# Substitutions in a minibinder against a phage methyltransferase

The target was a phage N-6-adenine-methyltransferase from Lactobacillales.

Target sequence: MSLSYKAIMTSDNQDWETPQELFDNLNNEFDFELDAFASDKNAKCKHFFTERDDAFQQDWTKYKSIFINPPYTSKVQDEVLKKINDTISSNWMGVIVLLIPARTDTKRWHDYIFNKADDIRFIKGRLRFEVDGIPRGSSTFPSAVIVYDLRNKEEVAE

Starting binder: SSEEYSEEEREEAYNEALEILAEAFVDMIFEGKKMKPNYKKNTLNVDGLIVHFDEEGFKLILELLEEKKEKKEAEEAAKQ

The predicted pose of the binder on its target:
């Protein structure tokens, strides 16, 4: 287990205060190819979608490791989870890591996270996401890291 | 913008999130899901879904689960 993975799994990392620090730790573990909700100014990966690209109209299956820290409006959360579900329900054999508010009493959490994800990591510290032109003053609730890991699954039932 | 909240406010929000999560977990248990703790890693295995916590969060979620599960068991027993 790498030092970065141990750091993510220990209590010393539960107080991450910036999206970049969290991204760096997760990237050490997952080696992300795509930053799905970025801008040219804040892109964290070589491949990225800006607002003008519109991630929801893109083919996510072209990437083997996807980082998603979207705007936290209710509509965008729902659309992201539906797009993730479409991607993981295909023949795709990659990994998706999603940052989302830990509103675990919502239908979206039940339908698309508790019933679909492989791994959930609750973050004690607050996470902030900034997208050019999108308001960011709202997320006071803790976030979670959600992992959908299809890398070790076969199309034939194991 | 993101520095507006105190450490105390963040701690309270975290505890609230764990309260909400514990209710969801109890519902899952009564729906038949099995939940196995790993005290070394501070994780809960929920029928293959691995949920990770920090040490303090893990202690709290286990305490909340026990309390809420007992309450719901008593409520179910009263119906029978």
């Amino acid at each position: 287990m790498s030092l970065s993975y141990k750091a993510i799994m220990t209590s010393d990392n539960q107080d991450w205060e910036t999206p970049q620090e969290l991204f760096d730790n997760l990237n050490n573990e997952f080696d992300f190819e795509l930053d799905a909700f970025a801008s040219d100014k804040n892109a964290k990966c070589k491949h990225f979608f800006t607002e003008r690209d519109d991630a929801f109209q893109q083919d996510w299956t072209k990437y083997k490791s996807i980082f998603i820290n979207p705007p936290y409006t209710s509509k965008v959360q729902d659309e992201v989870l539906k797009k993730i579900n479409d991607t993981i329900s295909s023949n795709w054999m990659g990994v998706i890591v999603l940052l989302i508010p830990a509103r675990t009493d919502t239908k979206r959490w039940h339908d698309y996270i508790f019933n679909k994800a492989d791994d959930i990591r609750f973050i004690k510290g607050r996470l902030r996401f900034e997208v050019d032109g999108i308001p960011r003053g709202s997320s006071t609730f803790p976030s979670a890291v959600i992992v959908y890991d299809l890398r070790n699954k076969e199309e034939v039932a194991e | 913008s993101s520095e507006e909240y105190s450490e105390e406010e963040r701690e309270e929000a975290y505890n609230e999130a764990l309260e909400i999560l514990a209710e969801a977990f109890v519902d899952m248990i009564f729906e038949g899901k099995k939940m196995k703790p790993n005290y070394k890693k501070n994780t809960l295995n929920v029928d293959g879904l691995i949920v990770h916590f920090d040490e303090e969060g893990f202690k709290l979620i286990l305490e909340l689960l026990e309390e809420k599960k007992e309450k719901k068991e008593a409520e179910e027993a009263a119906k029978q």

All structures and binding changes here were predicted by a computational model, not measured.

## Step 1: Ala24 to Gly and Glu56 to Arg

The binder's Ala24, in its first helix, grazed target Thr104 and Phe114, while its Glu56, in the second helix, formed a salt bridge with target Lys124. Following substitution to Gly and Arg, predicted binding was far weaker, and the start remained the working design. No reliable pose emerged. Glycine may have loosened the helix, or arginine repelled Lys124.

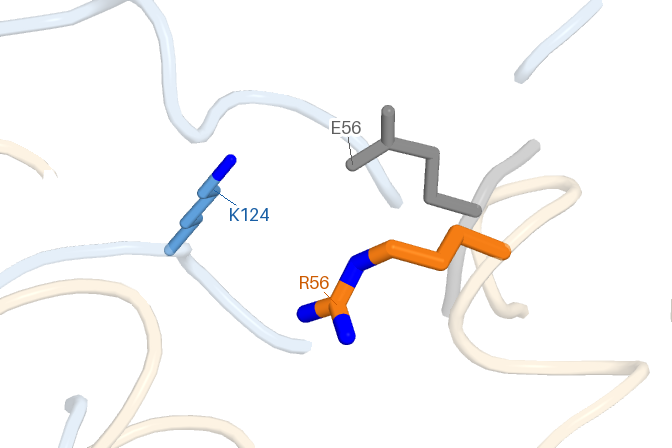
Glu56 to Arg beside target Lys124, with the old side chain gray, the new one orange and the target blue. Here and below, any dashes link polar atoms that lie close in one sampled model; the text counts only contacts that most of the models share.

## Step 2: Ala13 to Arg and Phe25 to Tyr

In the first helix, binder Ala13 rested on target Pro142, and binder Phe25 brushed target Phe114. Once the binder acquired Arg and Tyr, the complex was predicted to be far less stable, and both were dropped. The binder could not be placed with confidence, leaving no contacts to explain the loss.

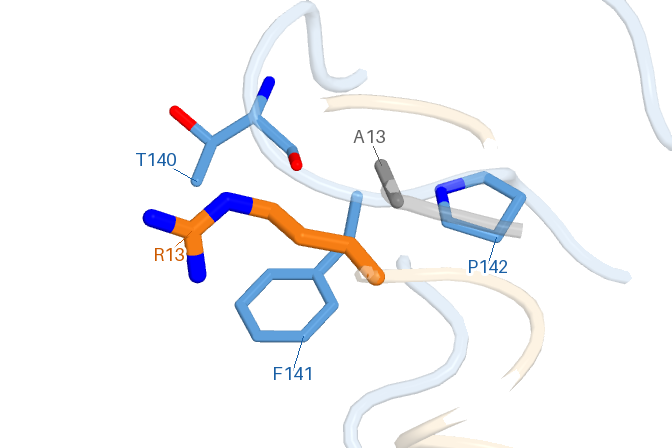
Ala13 to Arg near target Thr140, Phe141 and Pro142.

## Step 3: Ile20 to Gly and Phe25 to Leu

Binder Ile20, also in the first helix, lay against target Asp105, while binder Phe25 only just reached target Phe114. With Gly and Leu in place, the binder was expected to bind better, and it became the working design.

Gly20 skimmed target Thr104 and Asp105, and Leu25 made no lasting contact. The pose shifted: binder Ala17 gained a backbone hydrogen bond to Thr104 and left target Pro142, while binder Tyr14 left target Ile123. Removing a bulky hydrophobic group beside an aspartate may have let the helix settle, though neither substitution was tested alone.

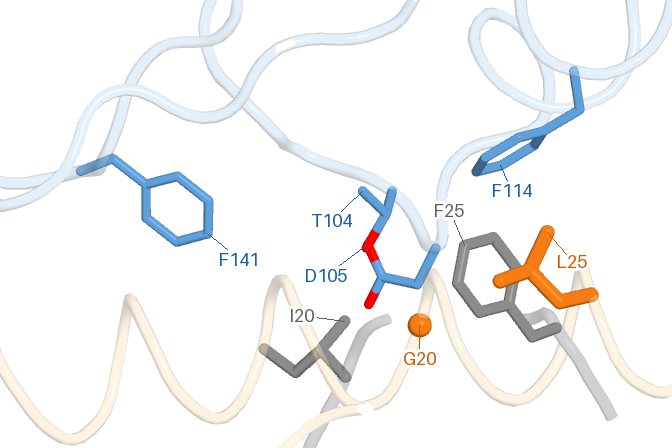
Ile20 to Gly and Phe25 to Leu, with target Thr104, Asp105 and Phe114.

## Step 4: Ala24 to Leu and Asp54 to Ser

Binder Ala24 now sat against target Phe114, and the binder's loop residue Asp54 grazed target Lys124. Versus the working design, the Leu and Ser variant was predicted to bind far worse and was set aside. Leu24 reached target His110 as well as Phe114, and Ser54 brushed target Met9 and Lys124. Despite the added contacts, leucine may have been too large for close helix packing.

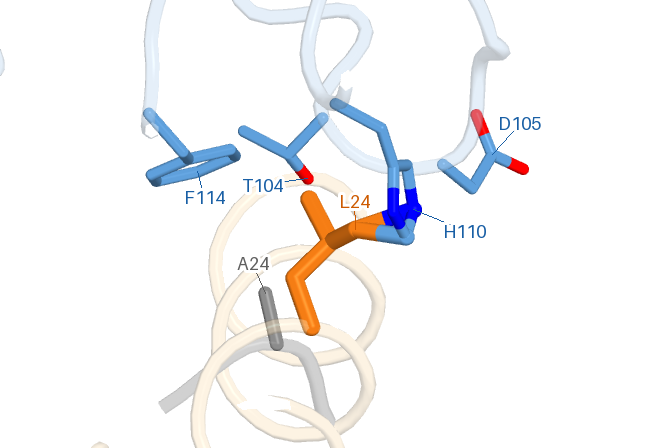
Ala24 to Leu near target Thr104, His110 and Phe114.

## Step 5: Leu49 to Val and His52 to Arg

In the binder's third strand, Leu49 nestled among target Phe114, Ala117, Asp118, Asp119 and Ile120. Binder His52 touched target Asp119 and Arg121 and shared backbone hydrogen bonds with target Ile120 and Phe122. Following substitution to Val and Arg, modelled binding was far weaker, and neither was kept.

Val49 touched only Ile120. Arg52 retained the backbone bonds and formed a salt bridge with Asp119, but lay near the positive Arg121. Lost packing, charge repulsion or both probably outweighed the new bridge.

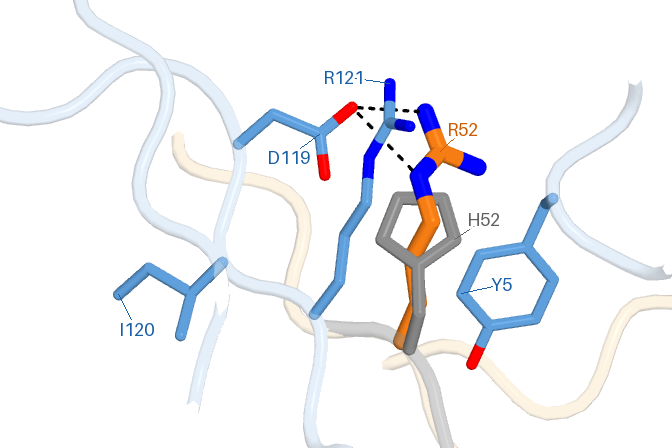
His52 to Arg beside target Asp119, Ile120 and Arg121.

## Step 6: Leu49 to Asp and Ile50 to Arg

Binder Leu49 occupied the patch around target Phe114 and Ile120, while its neighbour Ile50 paired backbone to backbone with target Asp118 and Ile120. With the binder carrying Asp and Arg, the computed complex was far less stable, and the pair was discarded. There was no dependable pose. Burying a carboxylate near the target's aspartates would plausibly be costly, although arginine may have contributed.

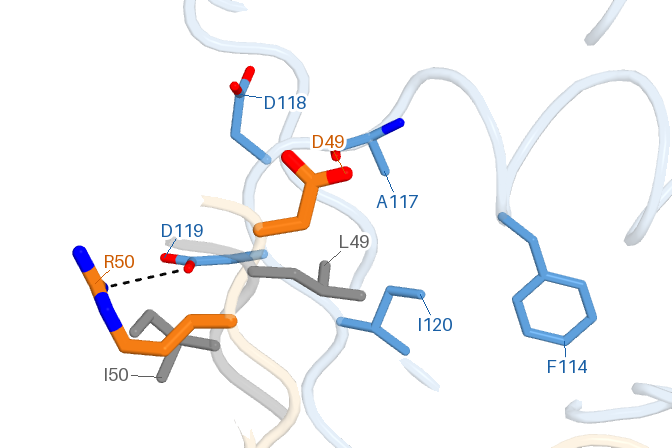
Leu49 to Asp and Ile50 to Arg, with target Phe114 and Ala117 through Ile120.

## Step 7: Ala13 to Asp and His52 to Tyr

Binder Ala13 now leaned on target Phe141, and binder His52 lay across target Asp119 and Arg121. With Asp and Tyr in place, expected binding was about the same, so the working design stood. In a shifted pose, Asp13 also reached target Pro142, while binder Leu49 lost Asp119. Tyr52 preserved histidine's packing and backbone bonds, suggesting that another aromatic ring could serve there.

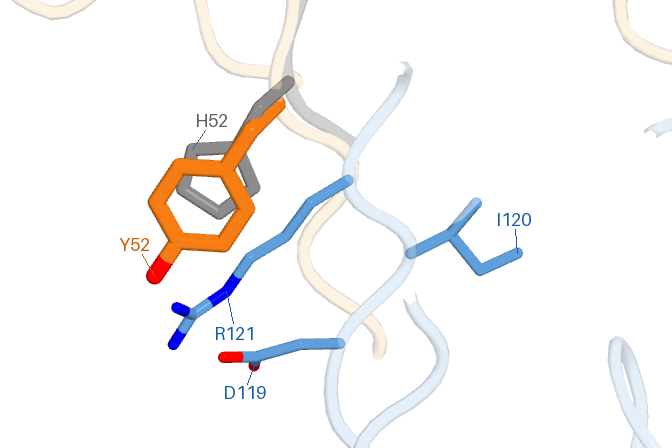
His52 to Tyr beside target Asp119, Ile120 and Arg121.

## Step 8: Met28 to Gln and Phe53 to Pro

The binder's helical Met28 touched target Phe114, and its strand residue Phe53 touched target Phe122. Against the working design, the Gln and Pro variant was predicted to bind worse and was dropped.

Gln28 hydrogen-bonded to target Asn115 and the Phe114 backbone, but Pro53 made no stable contact, and binder Val51 lost target Ile120. Proline lacks a backbone amide hydrogen and suits strands poorly, so it may have distorted this one as well as removing aromatic packing.

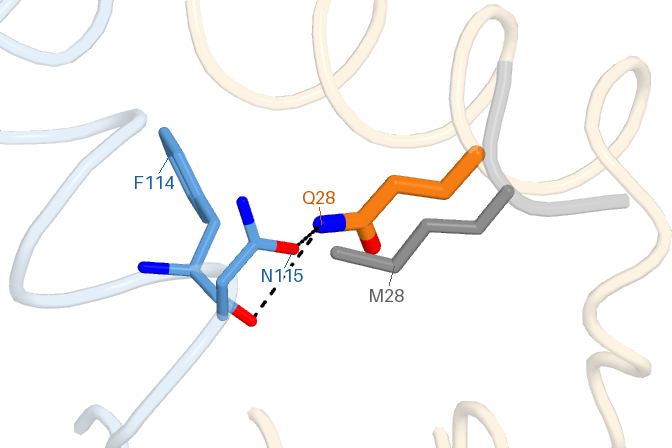
Met28 to Gln beside target Phe114 and Asn115.

## Step 9: Arg10 to Gln and Leu21 to Tyr

In the first helix, binder Arg10 lay against the like-charged target Arg126. Binder Leu21 touched target Thr104, Phe114 and Phe122, with a backbone hydrogen bond to Thr104. Following substitution to Gln and Tyr, predicted binding was about as strong as before, and neither was adopted.

Tyr21 kept leucine's contacts, while Gln10 only skimmed target Gly125, Arg126 and Ser138. Any relief from repulsion may have been offset by lost packing.

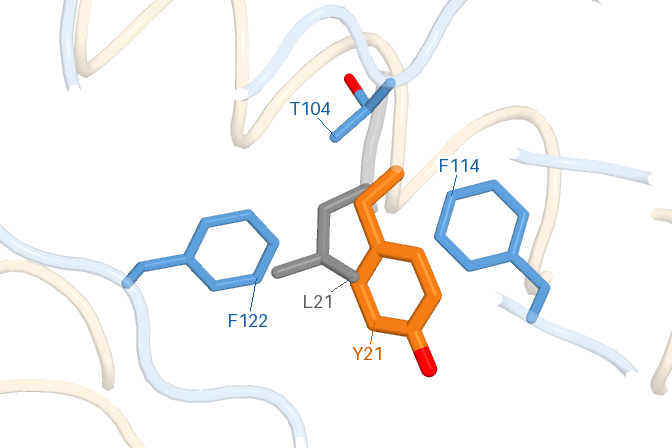
Leu21 to Tyr among target Thr104, Phe114 and Phe122.

## Step 10: Ser2 to Glu

Ser2, in the binder's opening loop, had no persistent target contact. Once the binder acquired Glu, the modelled complex was about equally stable, and serine stayed. Glu2 found no partner either, probably explaining the indifference.

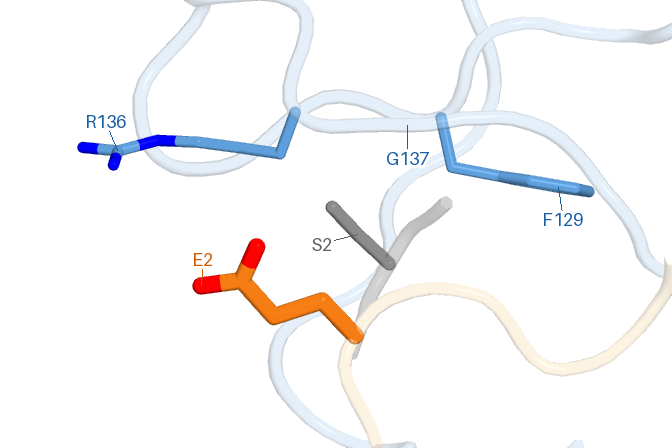
Ser2 to Glu, with target Phe129, Arg136 and Gly137.

## Step 11: Glu56 to Asp

Binder Glu56 still formed its salt bridge with target Lys124. With Asp in place, the binder was expected to bind about the same, and glutamate was retained. The shorter side chain lost the bridge, which therefore seemed to contribute little. Its loss alone was unlikely to explain step 1.

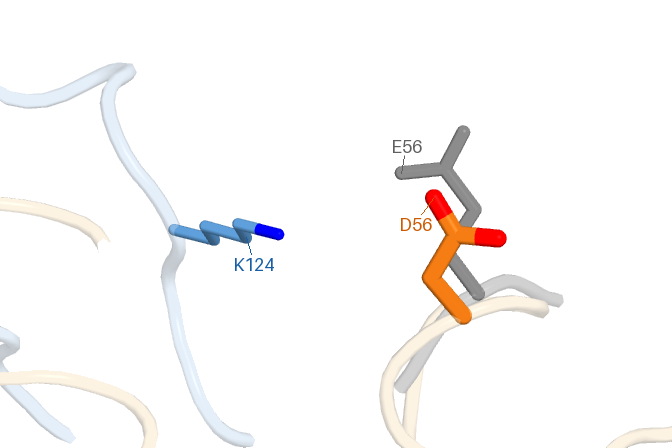
Glu56 to Asp near target Lys124.

## Step 12: Ser2 to Glu and Leu65 to Val

Neither binder Ser2 nor Leu65, in its second helix, consistently touched the target. Versus the working design, the Glu and Val variant was predicted to bind about equally well and was not adopted. Both new residues stayed off the interface, presumably why so little changed.

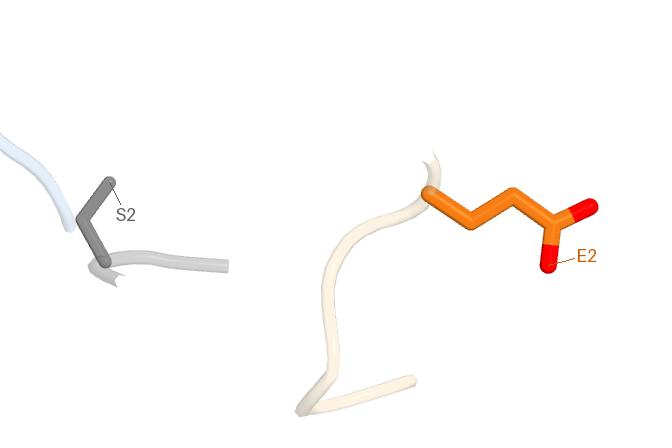
Ser2 to Glu, with the old binder overlaid on the new pose and no target residue close enough to draw.

## Step 13: Ala13 to Ile and Ala24 to Ile

These binder alanines rested on target Phe141 and Phe114, respectively. Following substitution of both to Ile, computed binding was far weaker, and the alanines stayed. Ile13 added target Pro142 and Ile24 still met Phe114, so the contacts alone did not explain the loss. Taken with step 4, it suggested limited room at position 24, although beta-branched residues also suit helices less well than alanine.

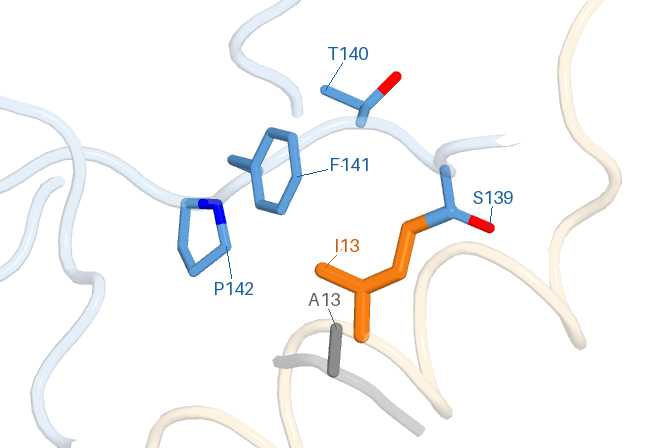
Ala13 to Ile near target Ser139 through Pro142.

## Step 14: Glu7 to Tyr and Leu49 to Tyr

Binder Glu7, early in the first helix, had no regular partner, whereas binder Leu49 contacted target Phe114 and Ala117 through Ile120. Once both became Tyr, the complex was predicted to be far less stable, and the variant was dropped. Its pose was uncertain. Tyrosine may have overfilled the space that leucine occupied.

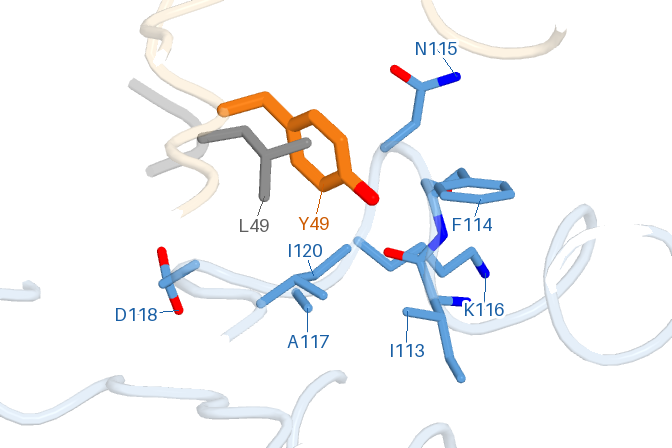
Leu49 to Tyr near target Phe114, Ala117, Asp118 and Ile120.

## Step 15: Gly20 to Thr and Val51 to Ile

Binder Gly20 lightly touched target Thr104 and Asp105, and the binder's strand residue Val51 sat on target Ile120 and Phe122. With Thr and Ile in place, expected binding was worse, and neither was kept. Thr20 pressed against Asp105, Ile51 kept valine's partners, and the pose moved. Extra bulk at either site may have displaced the binder.

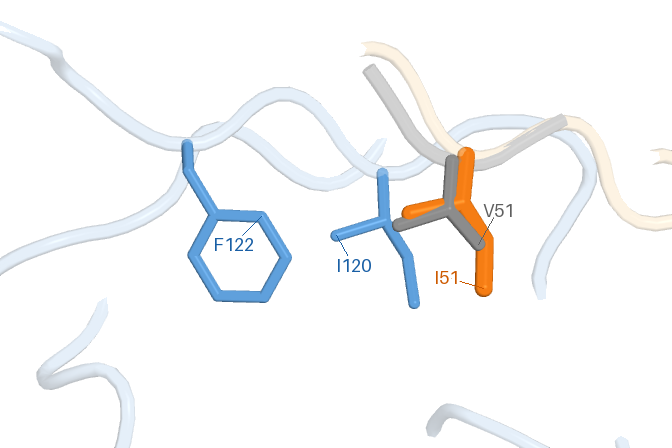
Val51 to Ile beside target Ile120 and Phe122.

## Step 16: Tyr5 to Arg and Leu18 to Asp

The binder's loop residue Tyr5 lay on target Thr140, and its helical Leu18 on target Phe122. Compared with the working design, the Arg and Asp variant was predicted to bind far worse and was discarded. Neither new residue held a contact, the pose shifted, and binder Glu56 lost its bridge to target Lys124. Exchanging hydrophobic packing for charges, particularly beside Phe122, was a likely cause.

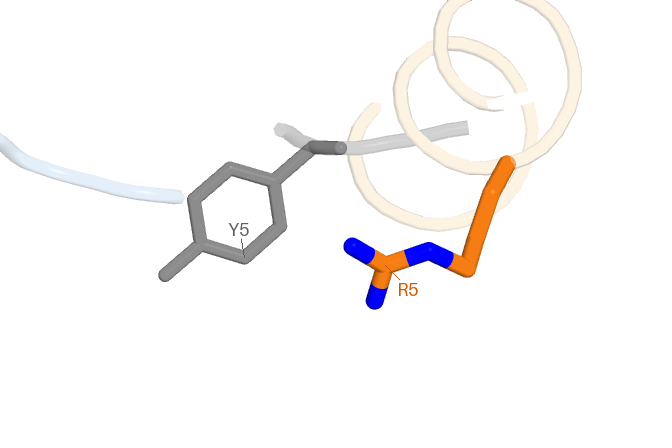
Tyr5 to Arg, with the old binder overlaid on the new pose and no target residue close enough to draw.

## Step 17: Ala24 to Met and Met28 to Glu

Binder Ala24 and Met28, a helical turn apart, both touched target Phe114. Following substitution to Met and Glu, modelled binding was far weaker, and the working design stood. Met24 reached target His110 as well as Phe114, while Glu28 lost contact. Crowding at 24, a charge replacing the hydrophobic contact at 28, or both could have been responsible.

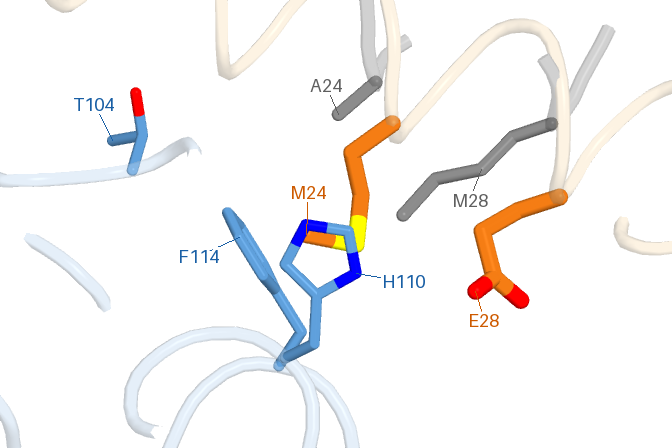
Ala24 to Met and Met28 to Glu, with target Thr104, His110 and Phe114.

## Step 18: Arg10 to Phe

Binder Arg10 still held its positive charge against target Arg126. Once the binder acquired Phe, the complex was predicted to be more stable, and this became the working design.

In a shifted pose, Phe10 lay against target Gly125, Arg126, Thr140, Phe141 and Pro142. Because the variant with neutral glutamine had brought no gain in step 9, the ring's broad packing probably mattered more than charge removal alone.

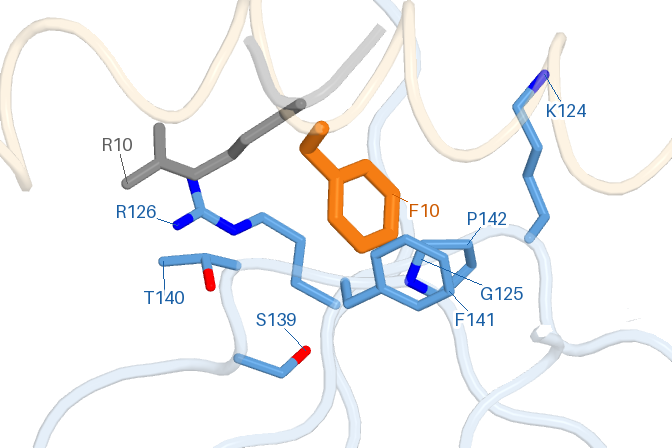
Arg10 to Phe among target Gly125, Arg126 and Thr140 through Pro142.

## Step 19: Ala13 to Leu and Leu21 to Ala

Binder Ala13 now touched target Phe141 and Pro142, and binder Leu21 met target Thr104, Phe114 and Phe122. With Leu13 and Ala21 in place, the binder was expected to bind better, and both were kept.

Each retained its partners, including the backbone bond to Thr104, although binder Phe10 lost Phe141 and binder Tyr14 lost Pro142. The contacts gave no clear explanation. Leucine may have covered the target loop more fully, or alanine let the helix sit closer.

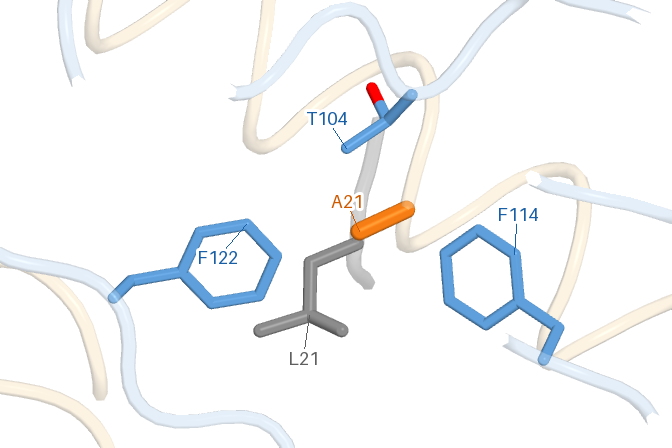
Leu21 to Ala among target Thr104, Phe114 and Phe122.

## The final design

The best design came from step 19 and was predicted to bind far better than the start, with a confidently modelled interface. It carried Arg10 to Phe, Ala13 to Leu, Ile20 to Gly, Leu21 to Ala and Phe25 to Leu.

Final sequence: SSEEYSEEEFEELYNEALEGAAEALVDMIFEGKKMKPNYKKNTLNVDGLIVHFDEEGFKLILELLEEKKEKKEAEEAAKQ

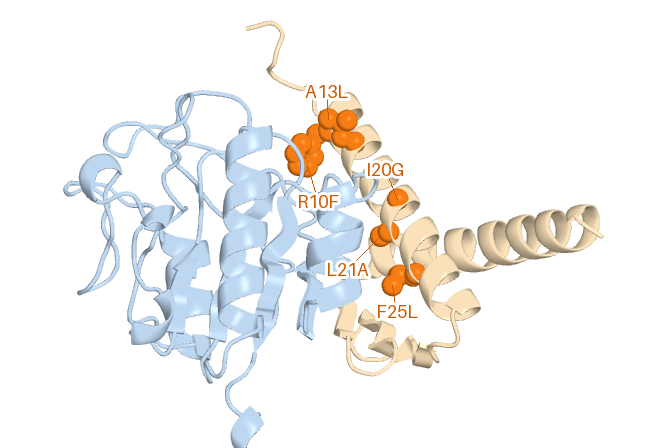
The final complex, with the target pale blue, the binder pale orange and side chains that differ from the start as orange spheres.

## What this target wants from a binder

The predictions favored a binder strand paired through the backbones of positions 50 and 52 with target Asp118, Ile120 and Phe122. The preferred strand had leucine at 49, hydrophobic Val51 and Phe53, and histidine or tyrosine at 52.

Along the binder's first helix, they favored an aromatic ring at 10 and leucine at 13, both near target Pro142. Small residues suited positions 20, 21 and 24, near target Thr104 and Phe114, while hydrophobic side chains at 18 and 28 covered target Phe122 and Phe114. Binder positions 2 and 65 and the salt bridge from 56 appeared to matter little.

The predictions disfavored variants that replaced binder Ala24 or Leu49, put acids at 18 or 28, introduced proline at 53, or placed arginine at 52 or 56 near the target's positive residues. Each of those substitutions came with a second one, so these warnings are inferences, best supported at 24 and 49, where every replacement tried accompanied a large predicted loss.